# Interface edits in a minibinder against dihydroorotate dehydrogenase

The starting design is a 77-residue helical minibinder that sits against strands and loops of a gammaproteobacterial target annotated as dihydroorotate dehydrogenase. All structures and binding outcomes here are computed rather than measured.

Target sequence: MSDSTVCLLLTTCPDAATAQALADGLVSARLAACVSQLPGMISTYRWQGQIQRESEIQLIIKTSNARRAQAMDHIQTHHPYDVPEILALPVSDGLPAYLAWVAHNSAEDC

Starting design: SPGAPLATRRFRRAVRKYIRKYLREGERDPAEIQKLAERIAKRVRKELGLNDPDDEALVVAAVRWIIEKEIERRARQ

This is the structural model for those sequences.
């Protein structure tokens, strides 16, 4: 089964200022067409044998397979964490006009 | 995110201390960088009490990223 040319990237940020800076940088560089910033999220995880609970902001980044590696690199370079969450999810299908819009707006400048 | 406890001033300072001691000028070999990251992570984990084996790989990955940033910083000097 073929996937579309679009993928989502997921990363979490510790605060709104970080989330906004990453979103702005990705969109401005045309490494993403759109970045959704979802506040009000709690991350629960184990660290050194103890359950941690942190308020974080989830970013959902709409980009293209052609820019995926560069976008992930940008996130890693500009993220305040040395090992941030960076996950890539393929988009198997979607509204054709929206998929085309994402591909267009995540292409390098001409 | 488990990235948060590794993004502290205390952790980064400890890592940079060992980077200053062990990182060779001009080092770019990925295998040598990985070996260095493992060596430094072992020392930092002991120094800071980060001894849970479940977190070892994450500590190594954080150290490796800090090494790579330092290599890039030196290349720009």
């Amino acid at each position: 089964m073929s996937d579309s040319t679009v993928c989502l990237l997921l990363t979490t940020c510790p605060d709104a200022a970080t989330a906004q800076a990453l979103a702005d940088g990705l969109v401005s560089a045309r490494l993403a067409a759109c970045v959704s910033q979802l506040p009000g999220m709690i991350s629960t995880y184990r660290w050194q044998g103890q359950i941690q609970r942190e308020s974080e902001i989830q970013l959902i980044i709409k980009t293209s397979n052609a820019r995926r590696a560069q976008a992930m690199d940008h996130i890693q370079t500009h993220h305040p964490y040395d090992v941030p969450e960076i996950l890539a999810l393929p988009v198997s299908d979607g509204l054709p006009a929206y998929l085309a819009w994402v591909a267009h707006n995540s292409a390098e400048d001409c | 995110s488990p990235g948060a406890p590794l993004a502290t001033r205390r952790f980064r300072r400890a890592v940079r201390k060992y980077i200053r001691k062990y990182l060779r000028e001009g080092e770019r070999d990925p295998a040598e960088i990985q070996k260095l990251a493992e060596r430094i992570a072992k020392r930092v984990r002991k120094e800071l009490g980060l001894n849970d084996p479940d977190d070892e790989a994450l500590v190594v990955a954080a150290v490796r990223w800090i090494i790579e940033k330092e290599i890039e910083r030196r290349a720009r000097q």

The backbone of binder S1 hydrogen-bonds to target Y45, E54 and E56, and helix 1 lies against the target's aromatic Y45, W47 and Y81. The binder loop at positions 50–52 and nearby D55 hold target Q48, while binder R12 and K69 form salt bridges with target D82. Each trial edits the working design, the best-ranked variant so far, and is compared with it.

## Trial 1: L58F

Binder L58, in helix 4, rests against target V83. With L58F, predicted affinity increases, and the edit is carried forward. F58 keeps that contact and reaches target W47, which binder P2 now also touches. The larger ring probably fills the space between W47 and V83 better.

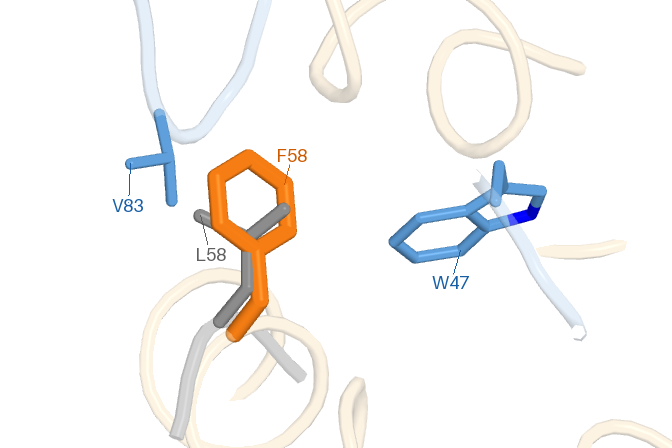
L58F beside target W47 and V83, with the old side chain gray, the new one orange and target residues blue. The close-ups each come from a single predicted structure, whose polar contacts are dashed; the text counts only contacts that most of the models share.

## Trial 2: L50P+D55N

Binder L50 touches target Q48, while D55, in helix 4, lies against target W47 and hydrogen-bonds to Q48's side chain and backbone. L50P+D55N ranks lower and is dropped. P50 still touches Q48 and N55 still meets W47, but N55 bonds to the backbone of target R46 instead. Binder N51 and D52 lose their backbone bonds to Q48, and the D52 side chain shifts from the backbone of target G49 to that of Q48. Either edit could cause this apparently costly rearrangement.

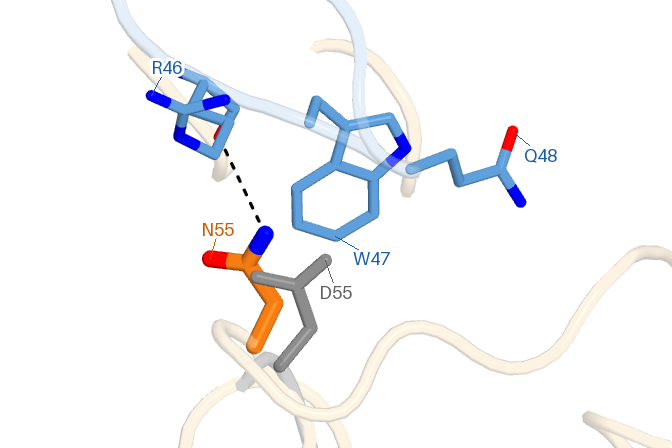
D55N with target R46, W47 and Q48.

## Trial 3: L6N

L6N replaces a helix 1 leucine that contacts target W47. Computed binding goes down, so leucine stays. N6 makes no lasting target contact, suggesting that a small polar amide cannot replace a hydrophobic group against the indole ring.

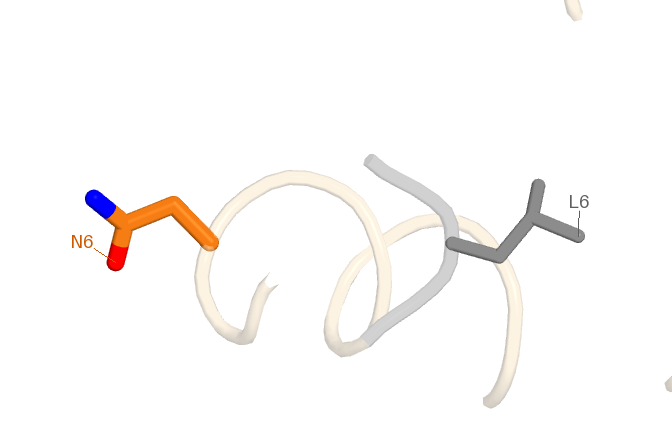
L6N, with the old binder overlaid on the new pose and no target residue near enough to draw.

## Trial 4: L50E+D55E

L50E+D55E puts glutamate at two binder positions that contact target Q48. Predicted affinity decreases sharply, and neither edit is kept. The binder cannot be placed reliably, so its new contacts are unknown. Added negative charge or the longer side chain at 55 may upset the bonding around Q48.

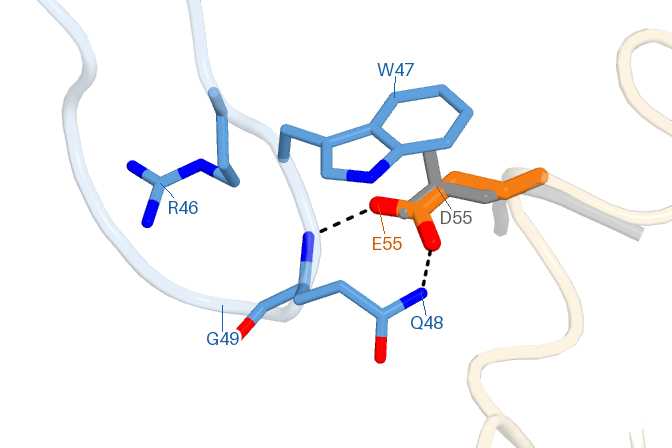
D55E with target R46, W47, Q48 and G49.

## Trial 5: P2L

Binder P2 begins helix 1 against target Y45 and W47. P2L ranks lower and is set aside. L2 touches the same rings, while binder S1 loses target Y81 and gains a hydrogen bond to target T12. Proline's rigidity may help position the N-terminus.

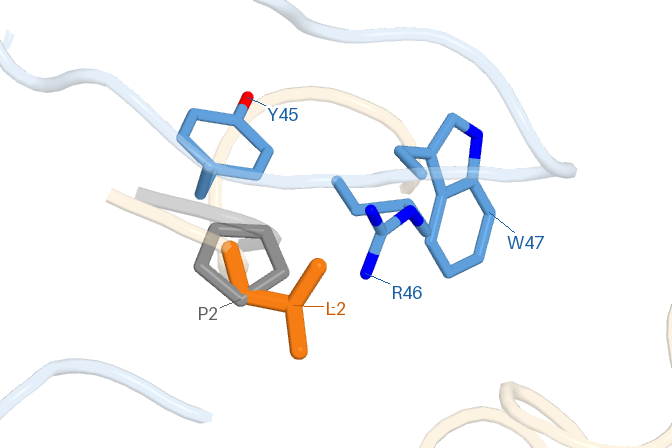
P2L with target Y45, R46 and W47.

## Trial 6: D55M

D55M removes the binder carboxylate that hydrogen-bonds to target Q48. Predicted affinity is lower, and aspartate remains. M55 lies against target W47 and Q48 without those bonds. Binder L50 loses its packing and N51 its backbone bond to Q48, although binder G49 gains a backbone bond there. Nonpolar contact seems a poor substitute for the polar network.

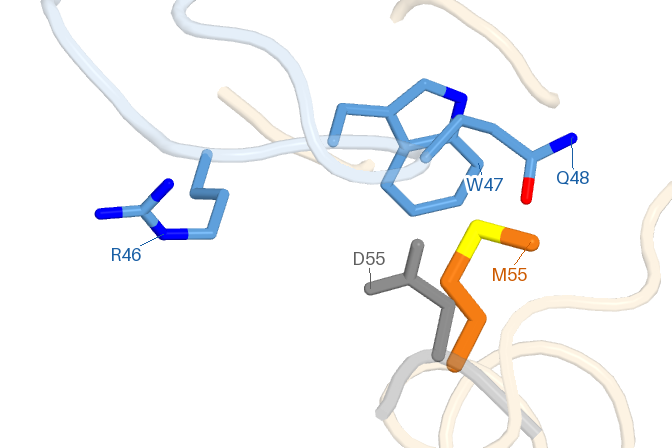
D55M with target R46, W47 and Q48.

## Trial 7: R12H+F58T

Binder R12, in helix 2, pairs with target D82 and bonds to the backbone of target P80, while binder F58 covers target W47 and V83. Under R12H+F58T, computed binding goes down steeply, and the pair is discarded. No dependable model of the complex emerges. The shorter side chains plausibly sacrifice both a salt bridge and hydrophobic packing, but their effects cannot be separated.

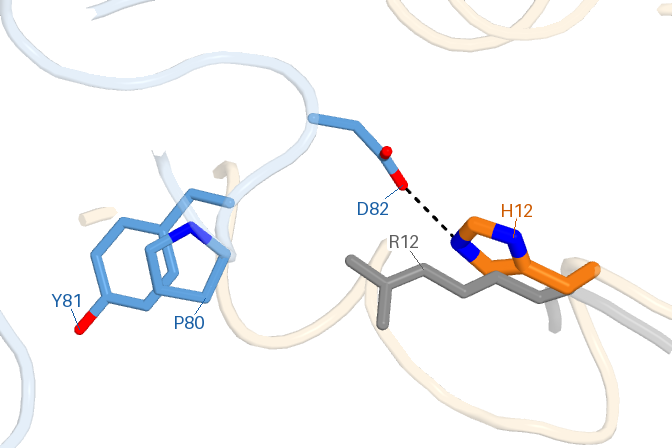
R12H with target P80, Y81 and D82.

## Trial 8: P5H+V59I

Binder P5, in helix 1, sits against target W47, which V59 in helix 4 only grazes. P5H+V59I ranks higher and becomes the working design. H5 keeps W47, adds contact with target Y45 and Q52, and hydrogen-bonds to Y45. I59 now rests against W47. Either edit, or both, may supply the gain.

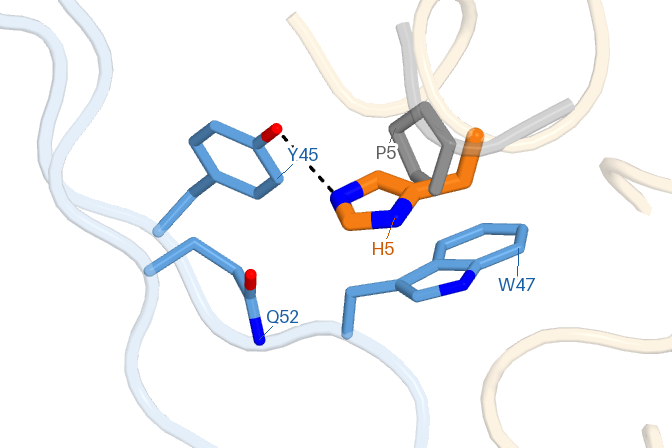
P5H with target Y45, W47 and Q52.

## Trial 9: S1R+L50N

Binder S1 touches target Y81 and bonds through its backbone to target Y45, E54 and E56, while binder L50 leans on target Q48. Predicted affinity is much lower with S1R+L50N, which is not adopted. R1 forms salt bridges with target E56 and E85 and hydrogen bonds to target T12 and S43, but loses the backbone bond to E56. N50 scarcely reaches Q48, and binder N51, D52 and D55 lose hydrogen bonds to it. Those losses may outweigh the arginine's new contacts, though neither edit is tested alone.

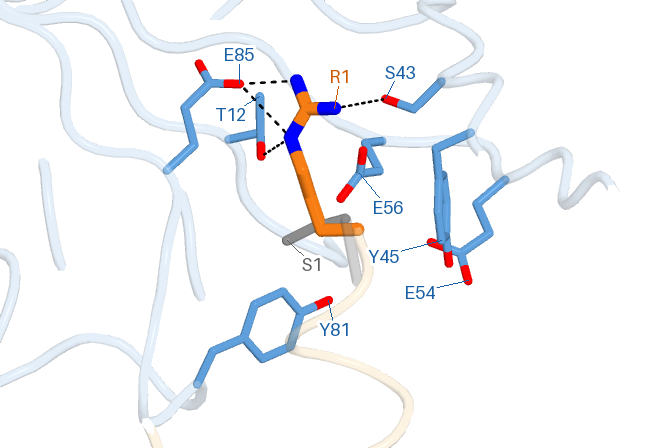
S1R with target T12, S43, Y45, E54, E56, Y81 and E85.

## Trial 10: H5N+R12Y

H5N+R12Y alters the binder histidine that meets target Y45, W47 and Q52, and the arginine that holds target P80 and D82. Computed binding goes down, leaving the working design unchanged. N5 retains the Y45 hydrogen bond but packs only against W47, and Y12 finds no stable partner. Reduced packing and the missing salt bridge are both plausible causes.

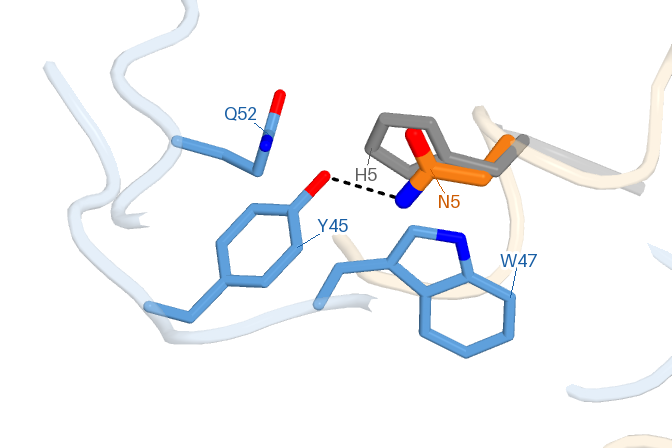
H5N with target Y45, W47 and Q52.

## Trial 11: W65R

Binder W65, in helix 4, lies against target Q76 and D82. Predicted affinity is higher with W65R, which joins the working design. R65 touches the same residues, so the contacts do not explain the gain. A positive charge near acidic D82 may help, although no new salt bridge appears.

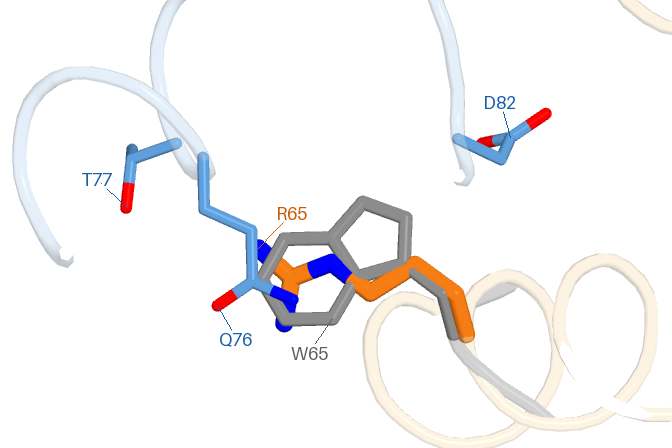
W65R with target Q76, T77 and D82.

## Trial 12: P2W

P2W places a bulky indole where the binder's proline meets target Y45 and W47. The variant ranks far lower and is dropped. W2 contacts target Y45 and V83. Binder H5 gains a hydrogen bond to W47, but binder F58 loses that ring, S1 loses target Y81, and binder D52 loses its backbone bond to target Q48. The added bulk likely displaces the surrounding interface.

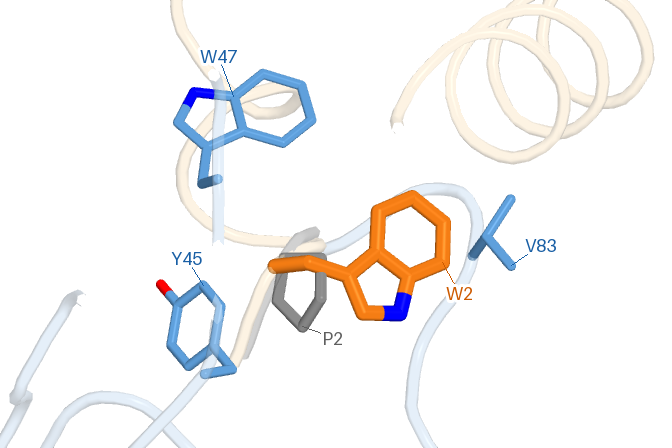
P2W with target Y45, W47 and V83.

## Trial 13: D52T

Binder loop residue D52 touches target Q48, bonds to it through its own backbone, and also bonds to the backbone of target G49. D52T leaves predicted affinity about the same, and aspartate is retained. T52 keeps the Q48 contacts and trades the G49 bond for a side-chain bond to Q48, apparently an even exchange.

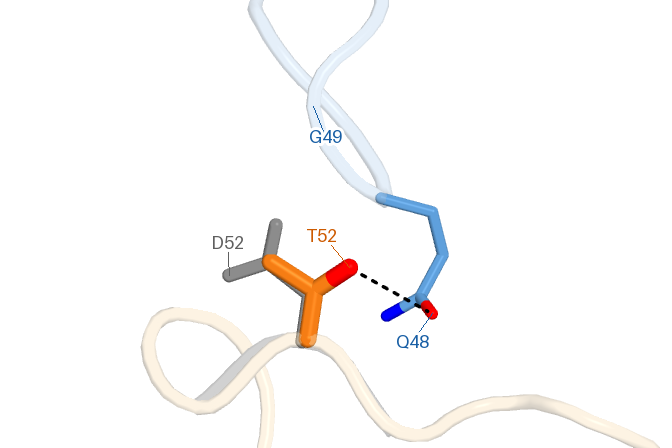
D52T with target Q48 and G49.

## Trial 14: G3Y+A4M

In binder helix 1, G3 only brushes target Y81 and V83, and A4 rests on Y81. Predicted affinity decreases greatly with G3Y+A4M, so both small residues stay. Y3 packs against Y81 and V83, and M4 against target E54, E56 and Y81, but binder S1 loses its backbone bond to E54. One or both larger side chains may push the N-terminus out of place.

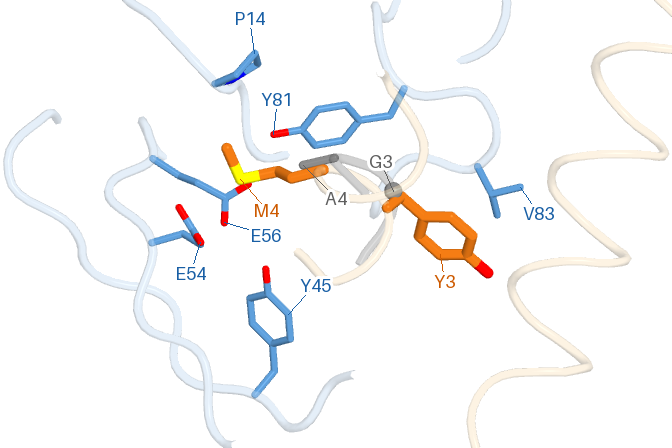
G3Y+A4M with target P14, Y45, E54, E56, Y81 and V83.

## Trial 15: A4T+F58M

Binder A4 contacts target Y81, and binder F58 spans target W47 and V83. A4T+F58M ranks lower and is not kept. T4 adds contact with target E54, while M58 holds only V83. Losing W47 is a likely cost, consistent with trial 1, though threonine may contribute.

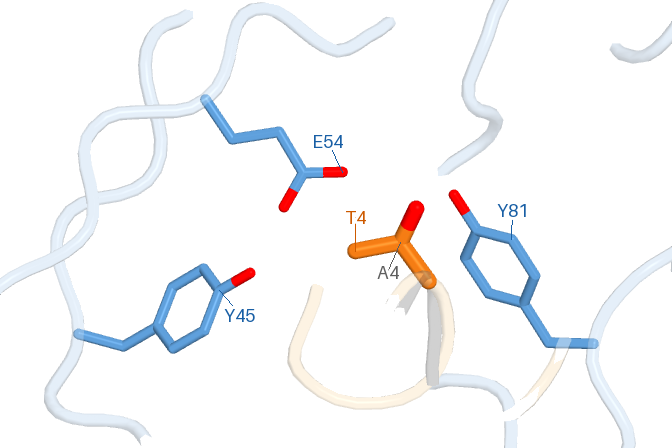
A4T with target Y45, E54 and Y81.

## Trial 16: A7Q

A7Q lengthens a binder loop residue that touches target Y81. Computed binding goes down, and alanine stays. Q7 still touches Y81, so the contacts offer no clear explanation.

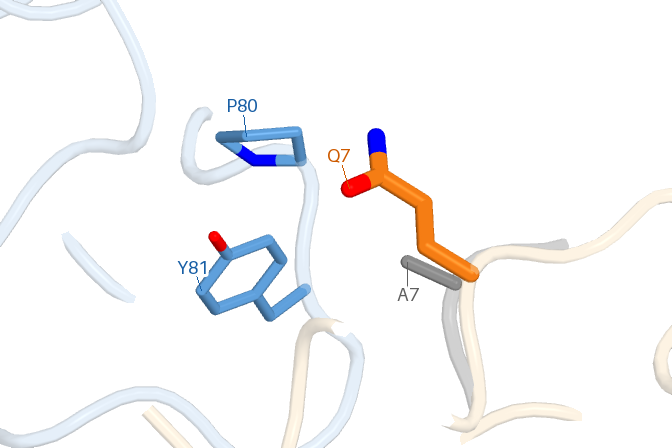
A7Q with target P80 and Y81.

## The final design and what the target favors

The best design carries P5H+L58F+V59I+W65R. It ranks far higher than the start, and its interface is modelled with confidence.

Final design: SPGAHLATRRFRRAVRKYIRKYLREGERDPAEIQKLAERIAKRVRKELGLNDPDDEAFIVAAVRRIIEKEIERRARQ

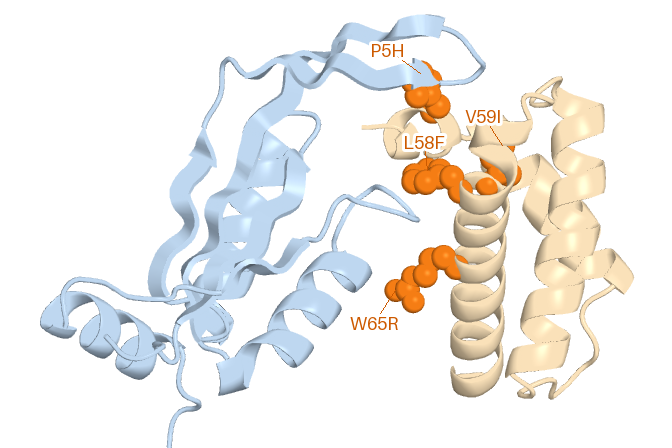
The final complex, with the target pale blue, the binder pale orange and side chains that differ from the start as orange spheres.

The predictions favor surrounding target W47 with hydrophobic binder side chains, notably leucine at 6 and phenylalanine at 58. Histidine at 5, which also bonds to target Y45, and isoleucine at 59 are favored as a pair. At the N-terminus, they favor proline at 2 and small residues at 1, 3, 4 and 7, with the S1 backbone bonded to the target strands, although positions 1, 3 and 4 are varied only in paired edits.

Around target Q48, the preferred arrangement has binder D55, L50 and the backbone bonds of positions 51 and 52, with threonine tolerated at 52. Near target D82, it has positive side chains: arginine at 12 and 65, alongside the unvaried K69.

The predictions argue against bulky additions at binder positions 2–4, a small polar residue at 6, and edits that loosen the hold on target Q48 or D82. Extra contacts can accompany lower predicted affinity when they come at the expense of these anchors.